# A minibinder against a helical face of a Nostocales four helix bundle protein

The binder covered an almost entirely helical surface of this Nostocales four helix bundle protein, where lysines and arginines lay among small polar and aliphatic side chains. All structures here were computed, and every gain, loss or tie in binding was likewise an estimate, never a measurement.

Target sequence: MNYAPINERTFEFAVRITKLCSYLDKQPGTPRLLAAQLFRSGTSIGANIEESRSAESDKDFVSKQSIALKEARETKYWLKLLVKSEIVPSEKIADMVDECEQLMRIIAKSIVTTKGKMKNN

Starting binder: MEEVKFLNISLKEFIELLKNGEIEIIEKVEHYGDDDDDDDDDDLVLIKFRLKGEVYEFISIAEDLTEEDYALLEEN

Here is the predicted structure of the unmutated complex.
């Protein structure tokens, strides 16, 4: 289990996404097109987590975290599509899918915790 | 004040533990994302359970759970 702070994990995940997309971008046609989609969603997770660190309210924090969660769901979709379409072997993606799912659950927990805090105010 | 540990495992791993009889479901709480605010939140399901004498939480997006998964949760 990776115990690093969520912002560090999402940044490292974005690095892995960037490297995968760079690899795919060298292949013309469909791989390059999917790389563009994956790159946007995969790097947006960390971007929104970073924005949530300067949130002006708990509501704003939840909003940014919720966007990050949606981007993580989309990222998982693109990763699975790459495997199912046989563009990338499952072995190369499995760890990224697992990390993406772990990040999703951490983000979901942050949302539930913060909403609970808002209710008790 | 009850302390509950967060267990970050995959949904597949969680369901396998449930099927194998290794966990006991204590509570299932749905957290809906649409109340009176403007956020477009996903619906979340928080599951409190016991594994090897310790109490844990597992969180999933509601849409990721199948009808079979829900049935398993209700059976314990």
């Amino acid at each position: 289990m990776n115990y690093a702070p969520i912002n560090e994990r999402t940044f490292e995940f974005a690095v892995r996404i960037t490297k995968l997309c760079s690899y795919l971008d060298k292949q013309p046609g469909t791989p390059r097109l999917l790389a563009a989609q994956l790159f946007r969603s995969g790097t947006s997770i960390g971007a929104n987590i970073e924005e949530s660190r300067s949130a002006e309210s708990d509501k704003d924090f939840v909003s940014k975290q919720s966007i990050a969660l949606k981007e993580a769901r989309e990222t998982k979709y693109w990763l699975k599509l790459l495997v199912k379409s046989e563009i990338v072997p499952s072995e190369k993606i499995a760890d990224m899918v697992d990390e993406c799912e772990q990040l999703m659950r951490i983000i979901a927990k942050s949302i539930v915790t913060t909403k609970g805090k808002m209710k008790n105010n | 004040m009850e302390e509950v540990k967060f267990l970050n495992i995959s949904l597949k791993e969680f369901i396998e533990l449930l099927k194998n009889g290794e966990i006991e479901i204590i509570e299932k709480v749905e957290h809906y994302g649409d109340d009176d605010d403007d956020d477009d939140d996903d619906d979340l399901v928080l599951i409190k359970f016991r594994l090897k004498g310790e109490v844990y939480e597992f969180i999933s997006i509601a849409e990721d759970l199948t009808e079979e998964d829900y049935a398993l949760l209700e059976e314990n």

A script chose the mutations, all in the binder, and applied each set to the parent, the best design up to that point.

## The acidic loop and the strands

Trial 1 combined D42M, in the aspartate-rich loop, with I59V, in strand 3. The starting design had no reliable pose, so neither old residue had known partners. Upon mutation, the complex was predicted to form more readily, and this became the parent. M42 lay against target L69 and K70, while V59 met target A108, K109 and V112 and made a backbone hydrogen bond to R105. Both plausibly supplied well-fitting nonpolar surface, though their shares could not be separated.

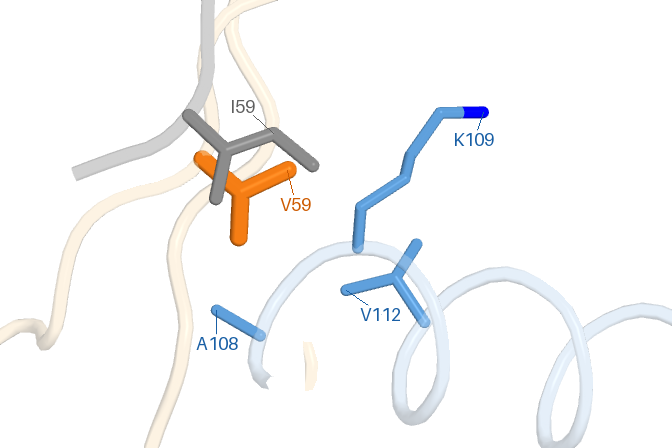
I59V beside target A108, K109 and V112, with the old side chain gray, the new one orange and target residues blue. Here and below, any dashes link polar atoms that lie close in one sampled model; the description keeps to bonds found in a majority of the models.

Trial 2 was D36G+D40W+L44R+E63K. D36, D40 and E63 had formed salt bridges with target K59, K70 and R73 respectively, and L44 had covered target A108, I111 and V112. This variant's binding was assessed as far weaker than the parent's. No dependable pose remained. Trading acids and a leucine for residues that included new positive charges probably suited this basic, partly greasy face badly.

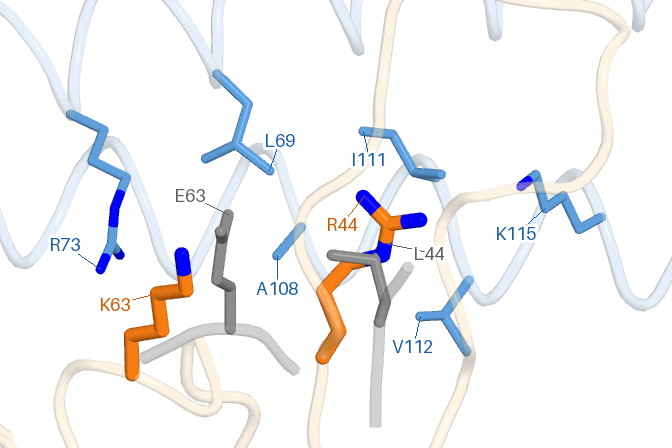
L44R and E63K with target L69, R73, A108, I111, V112 and K115.

Trial 3 made H31V+D38N+F58D. H31 had rested on target V112, D38 had grazed target S63, and F58 had leaned on target R105. With these changes, affinity was expected to decrease. V31 also reached target K115, and D58 formed a salt bridge with target R105, but binder N8's packing and V59's backbone bond to that arginine disappeared. Charge pairing may have been a poor substitute for an aromatic ring there.

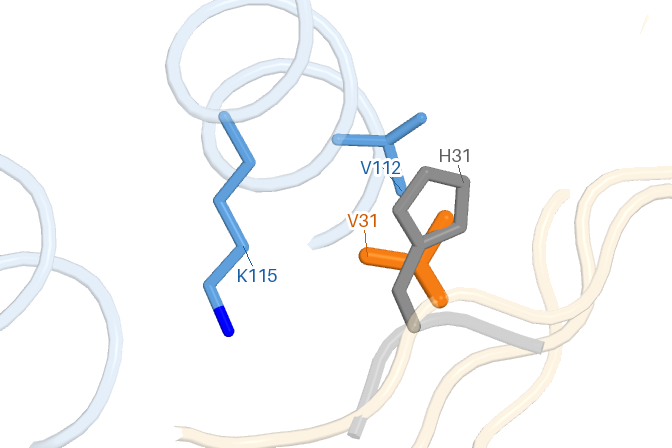
H31V next to target V112 and K115.

Trial 4 tested I9E+L11H+H31L. I9 and L11 had only brushed target R105 and E101 respectively, and H31 had contacted target V112. Modelled binding came out weaker than the parent's. L31 added target K115, while E9 and H11 merely skimmed target R105. Binder N8 lost its packing on target R105, and V59 on target V112. Making positions 9 and 11 polar may have disturbed the binder's own packing.

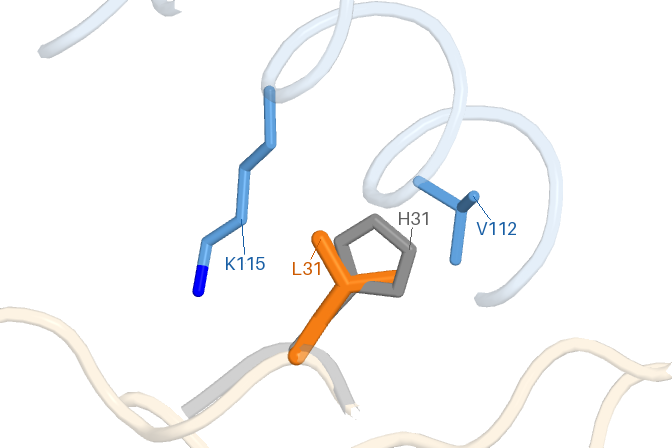
H31L next to target V112 and K115.

Trial 5 paired L46I with D64S. L46 had sat on target V112, and D64 had made a salt bridge with target R73. The pair was predicted to be severely detrimental to binding, and no trustworthy pose emerged. Losing the acid was one plausible cause, but the branched isoleucine could also have contributed.

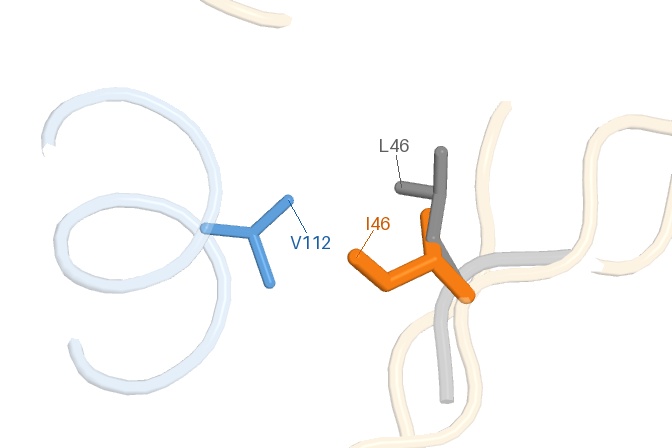
L46I near target V112, with the variant laid onto the earlier design's pose.

## The edges near target K115 and R105

Trial 6 introduced Y32P+G33A+I61L+Y70L. Y32's backbone had hydrogen-bonded to target K115, which G33 barely reached. I61 had contacted target L69 and R73, and binder Y70 had no consistent partner. Upon these mutations, the modelled complex formed much more readily, giving a new parent.

P32 kept the backbone bond, and L61 stayed on target L69 but left R73. Hydrogen bonds appeared from binder N8 and the I9 backbone to target R105, and from D37 to target S63, although the D36 and D40 salt bridges to target K59 and K70 went. Proline and alanine may have stiffened the start of the acidic loop, but no mutation was tested alone.

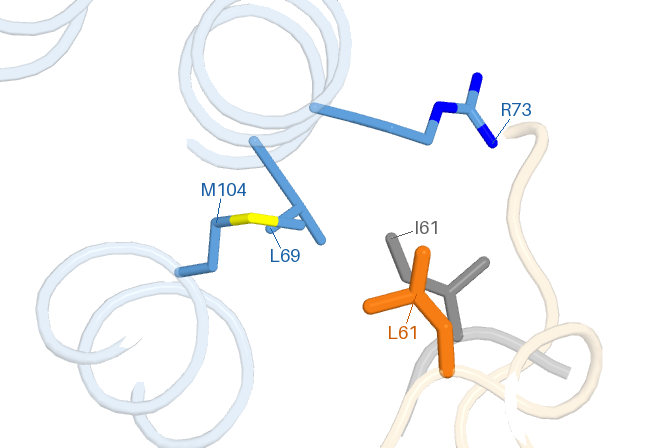
I61L among target L69, R73 and M104.

Trial 7 was I9V+S60H+E74D. I9 had bonded to target R105 through its backbone, while S60 and E74 lacked steady contacts. Binding for this variant was computed to be on par with the parent's. V9 kept the bond, as suits a main-chain interaction. H60 gained packing on target R105 and binder D39 lost its hydrogen bond to target S63, perhaps offsetting each other.

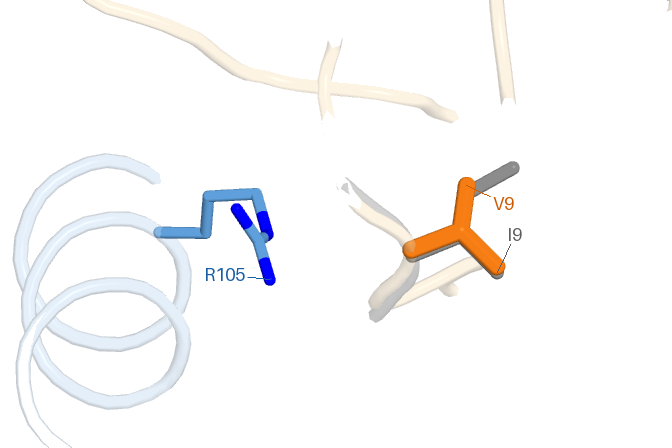
I9V beside target R105.

Trial 8 tried I9V+L65F, changing the same backbone-bonded residue and a loop leucine with no regular target contact. Affinity was expected to stay put. The bond survived, binder N8 gained packing on target R105, and F65 remained unengaged, which probably explained why its extra bulk mattered little.

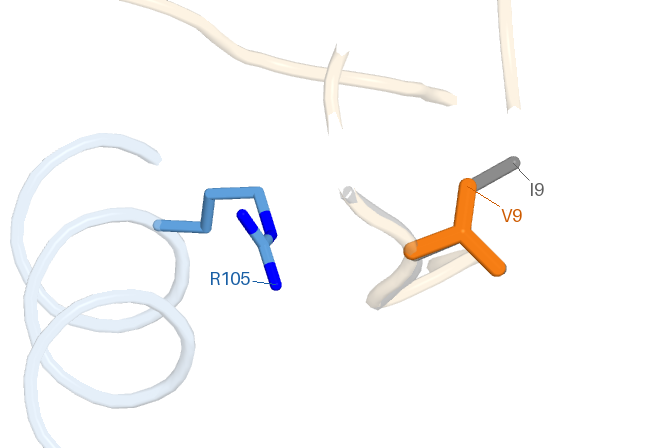
I9V and the neighboring target R105.

Trial 9 combined A33L+D41N+M42S+L61I. A33 had grazed target K115, D41 had formed a salt bridge with target K70, M42 had spanned target L69, K70 and R73, and L61 had touched target L69. Predicted binding came out far weaker than the parent's, without a credible pose. Removing both a charge and the long methionine likely undermined the hold around target K70.

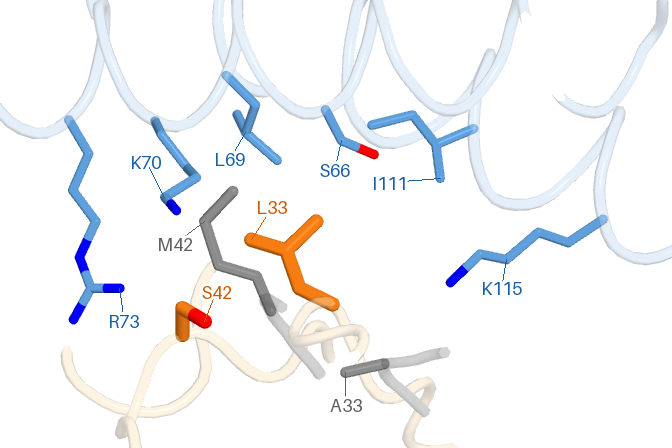
A33L and M42S with target S66, L69, K70, R73, I111 and K115.

Trial 10 made N8P+E13R+H31V+D39P. N8 had touched target M1 and hydrogen-bonded to the Q102 backbone and R105. E13 had no steady partner, H31 lay on target V112, and D39 had engaged target S63, I67 and K70. The set was predicted to be neutral for binding. P8 packed against target M1, Q102 and R105, V31 stayed on target V112, and P39 retained only the backbone bond to target K70. New contacts, including a salt bridge from binder D34 to target K115, may have offset the lost hydrogen bonds.

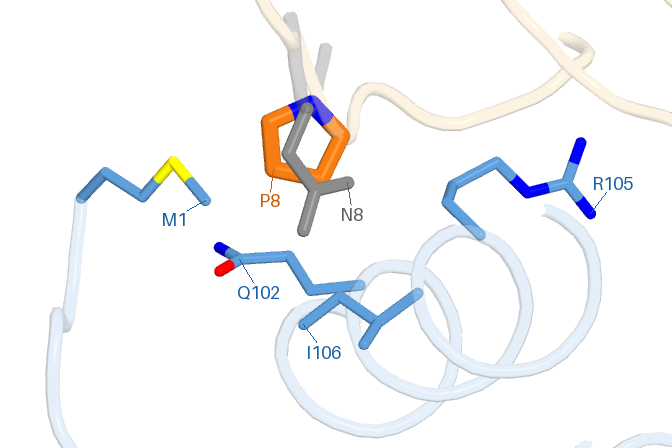
N8P among target M1, Q102, R105 and I106.

Trial 11 tested I9V+F14L+H31V. I9 had its backbone bond to target R105, H31 sat on target V112, and F14 made no lasting target contact. Upon mutation, the complex was predicted to form less readily. Both contacts persisted and others appeared, so the interface did not explain the drop. Since the two valine mutations had each appeared in neutral variants, suspicion fell on F14L, perhaps acting through the binder's fold.

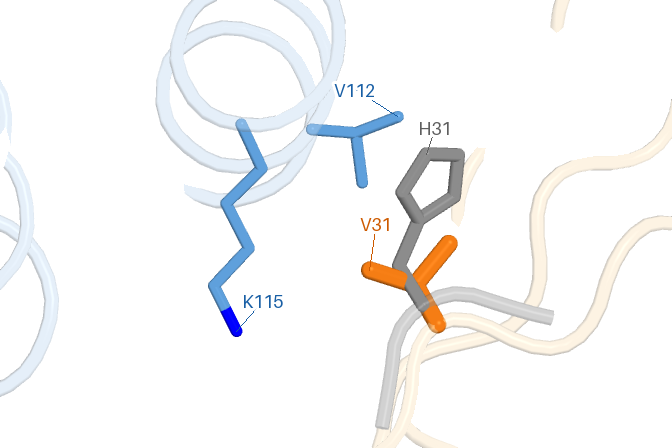
H31V with target V112 and K115.

## The sheet over target A108 and V112

Trial 12 was D39P+L46R+S60T+E63D. D39 had engaged target S63, I67 and K70, L46 had covered target V112, S60 had no steady partner, and E63 had paired with target R73. This variant's binding was assessed as much weaker than the parent's. P39 kept its backbone bond, but R46, T60 and D63 only grazed target V112, R105 and R73 respectively. D39P had been tolerated in trial 10, so likelier causes were an aspartate too short for the salt bridge and an arginine near a basic surface.

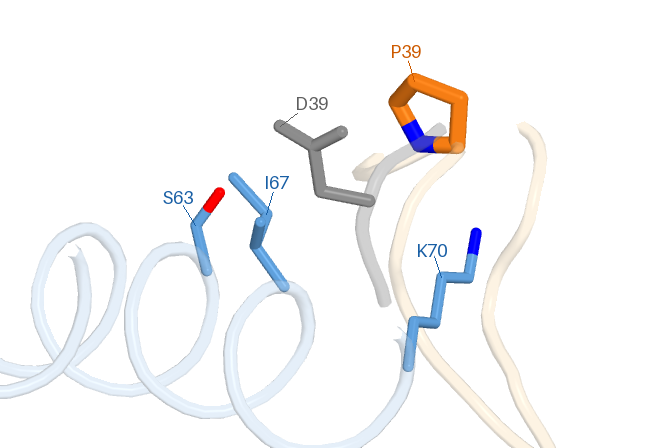
D39P beside target S63, I67 and K70.

Trial 13 introduced I9V+E13R+L46S. I9 had been backbone-bonded to target R105, E13 had no regular contact, and L46 had rested on target V112. Affinity was expected to increase, and this became the parent. V9 kept the bond, R13 stayed unengaged and S46 barely reached target V112. Binder E57 gained packing on target K109, while D39 lost its hydrogen bond to target S63. The other two mutations had appeared in neutral variants, hinting that the small serine helped the sheet settle, though it was never isolated.

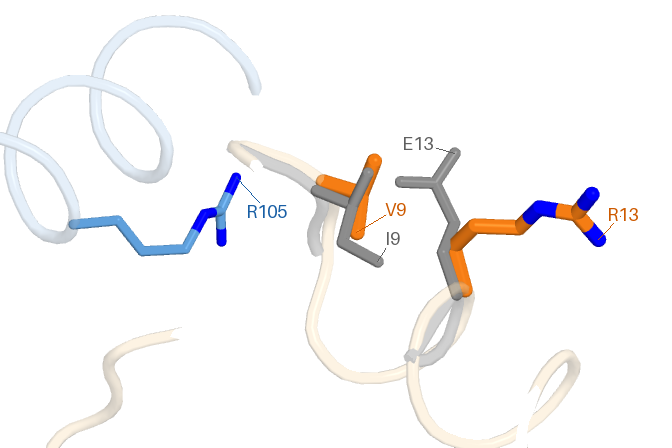
I9V and E13R with target R105.

Trial 14 paired V9L with V59S. V9 had held the backbone bond to target R105, and V59 had packed against target A108 and K109. Computed binding came out weaker than the parent's. The new residues kept those contacts, but binder F6 slipped off target R105 and E57 off target K109. Serine probably filled this nonpolar spot less well than valine.

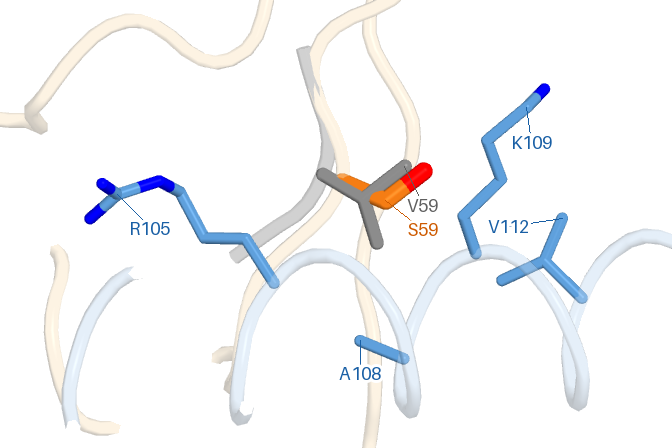
V59S facing target R105, A108, K109 and V112.

Trial 15 made F58N+V59E, replacing the ring on target R105 and the valine on target A108 and K109. The pair was predicted to be detrimental to binding. N58 scarcely touched the arginine. E59 kept the valine's partners and added target V112, but formed no salt bridge. Binder P32, D34 and E57 lost contacts with target K115, K59 and K109 respectively. As in trials 3 and 14, polar residues seemed a poor fit here.

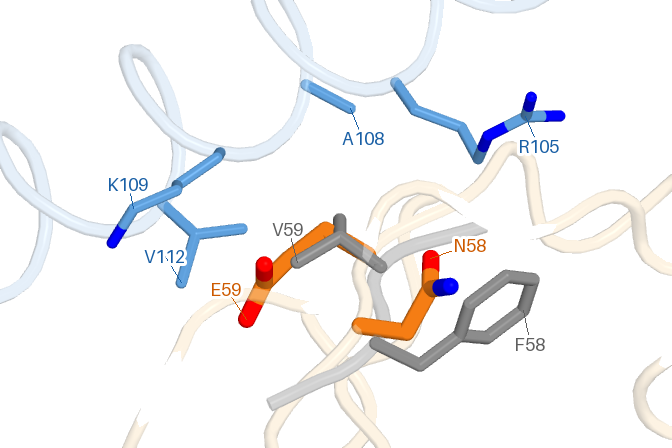
V59E and F58N with target R105, A108, K109 and V112.

Trial 16 combined V9Q+D37S+V59R. V9's backbone had bonded to target R105, D37 had hydrogen-bonded to target S63, and V59 had sat on target A108 and K109. Upon these mutations, the modelled complex formed far less readily, and no reliable pose was found. An arginine between target R105 and K109 plausibly brought crowding and repulsion, though the other changes may have added to it.

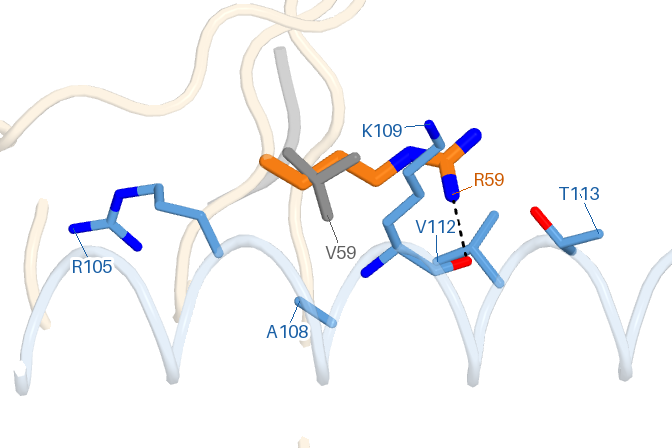
V59R facing target R105, A108, K109, V112 and T113.

## The interface as a whole

The best design came from trial 13 and carried D42M+I59V, Y32P+G33A+I61L+Y70L and I9V+E13R+L46S. It had a confidently modelled interface and was predicted to bind far better than the start.

Final binder: MEEVKFLNVSLKRFIELLKNGEIEIIEKVEHPADDDDDDDDMDLVSIKFRLKGEVYEFVSLAEDLTEEDLALLEEN

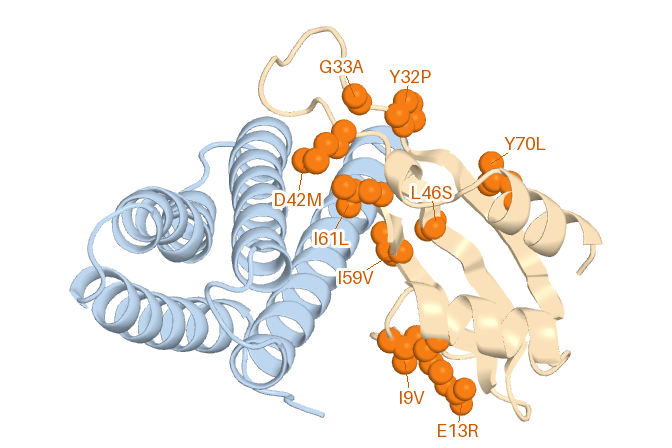
The whole final complex, with the target pale blue, the binder pale orange and side chains that differ from the start as orange spheres.

The predictions favored a nonpolar center: binder L44 and a compact V59 over the target's A108, K109, I111 and V112 patch, M42 and L61 on target L69, and aromatic F6 and F58 against target R105. Around it they favored acids, with binder D34, D40, D41, E57 and E63 pairing with target K59, K115, K70, K109 and R73 respectively. Backbone hydrogen bonds from binder positions 9, 32 and 39 tolerated some side-chain changes, and position 46 did best in a variant with a small serine.

The changes to avoid, judging from combined mutations, were polar residues at binder positions 58 and 59, arginine at 44, 46 or 59, shortening or reversing the charge of E63, and stripping away the acid and methionine that held target K70.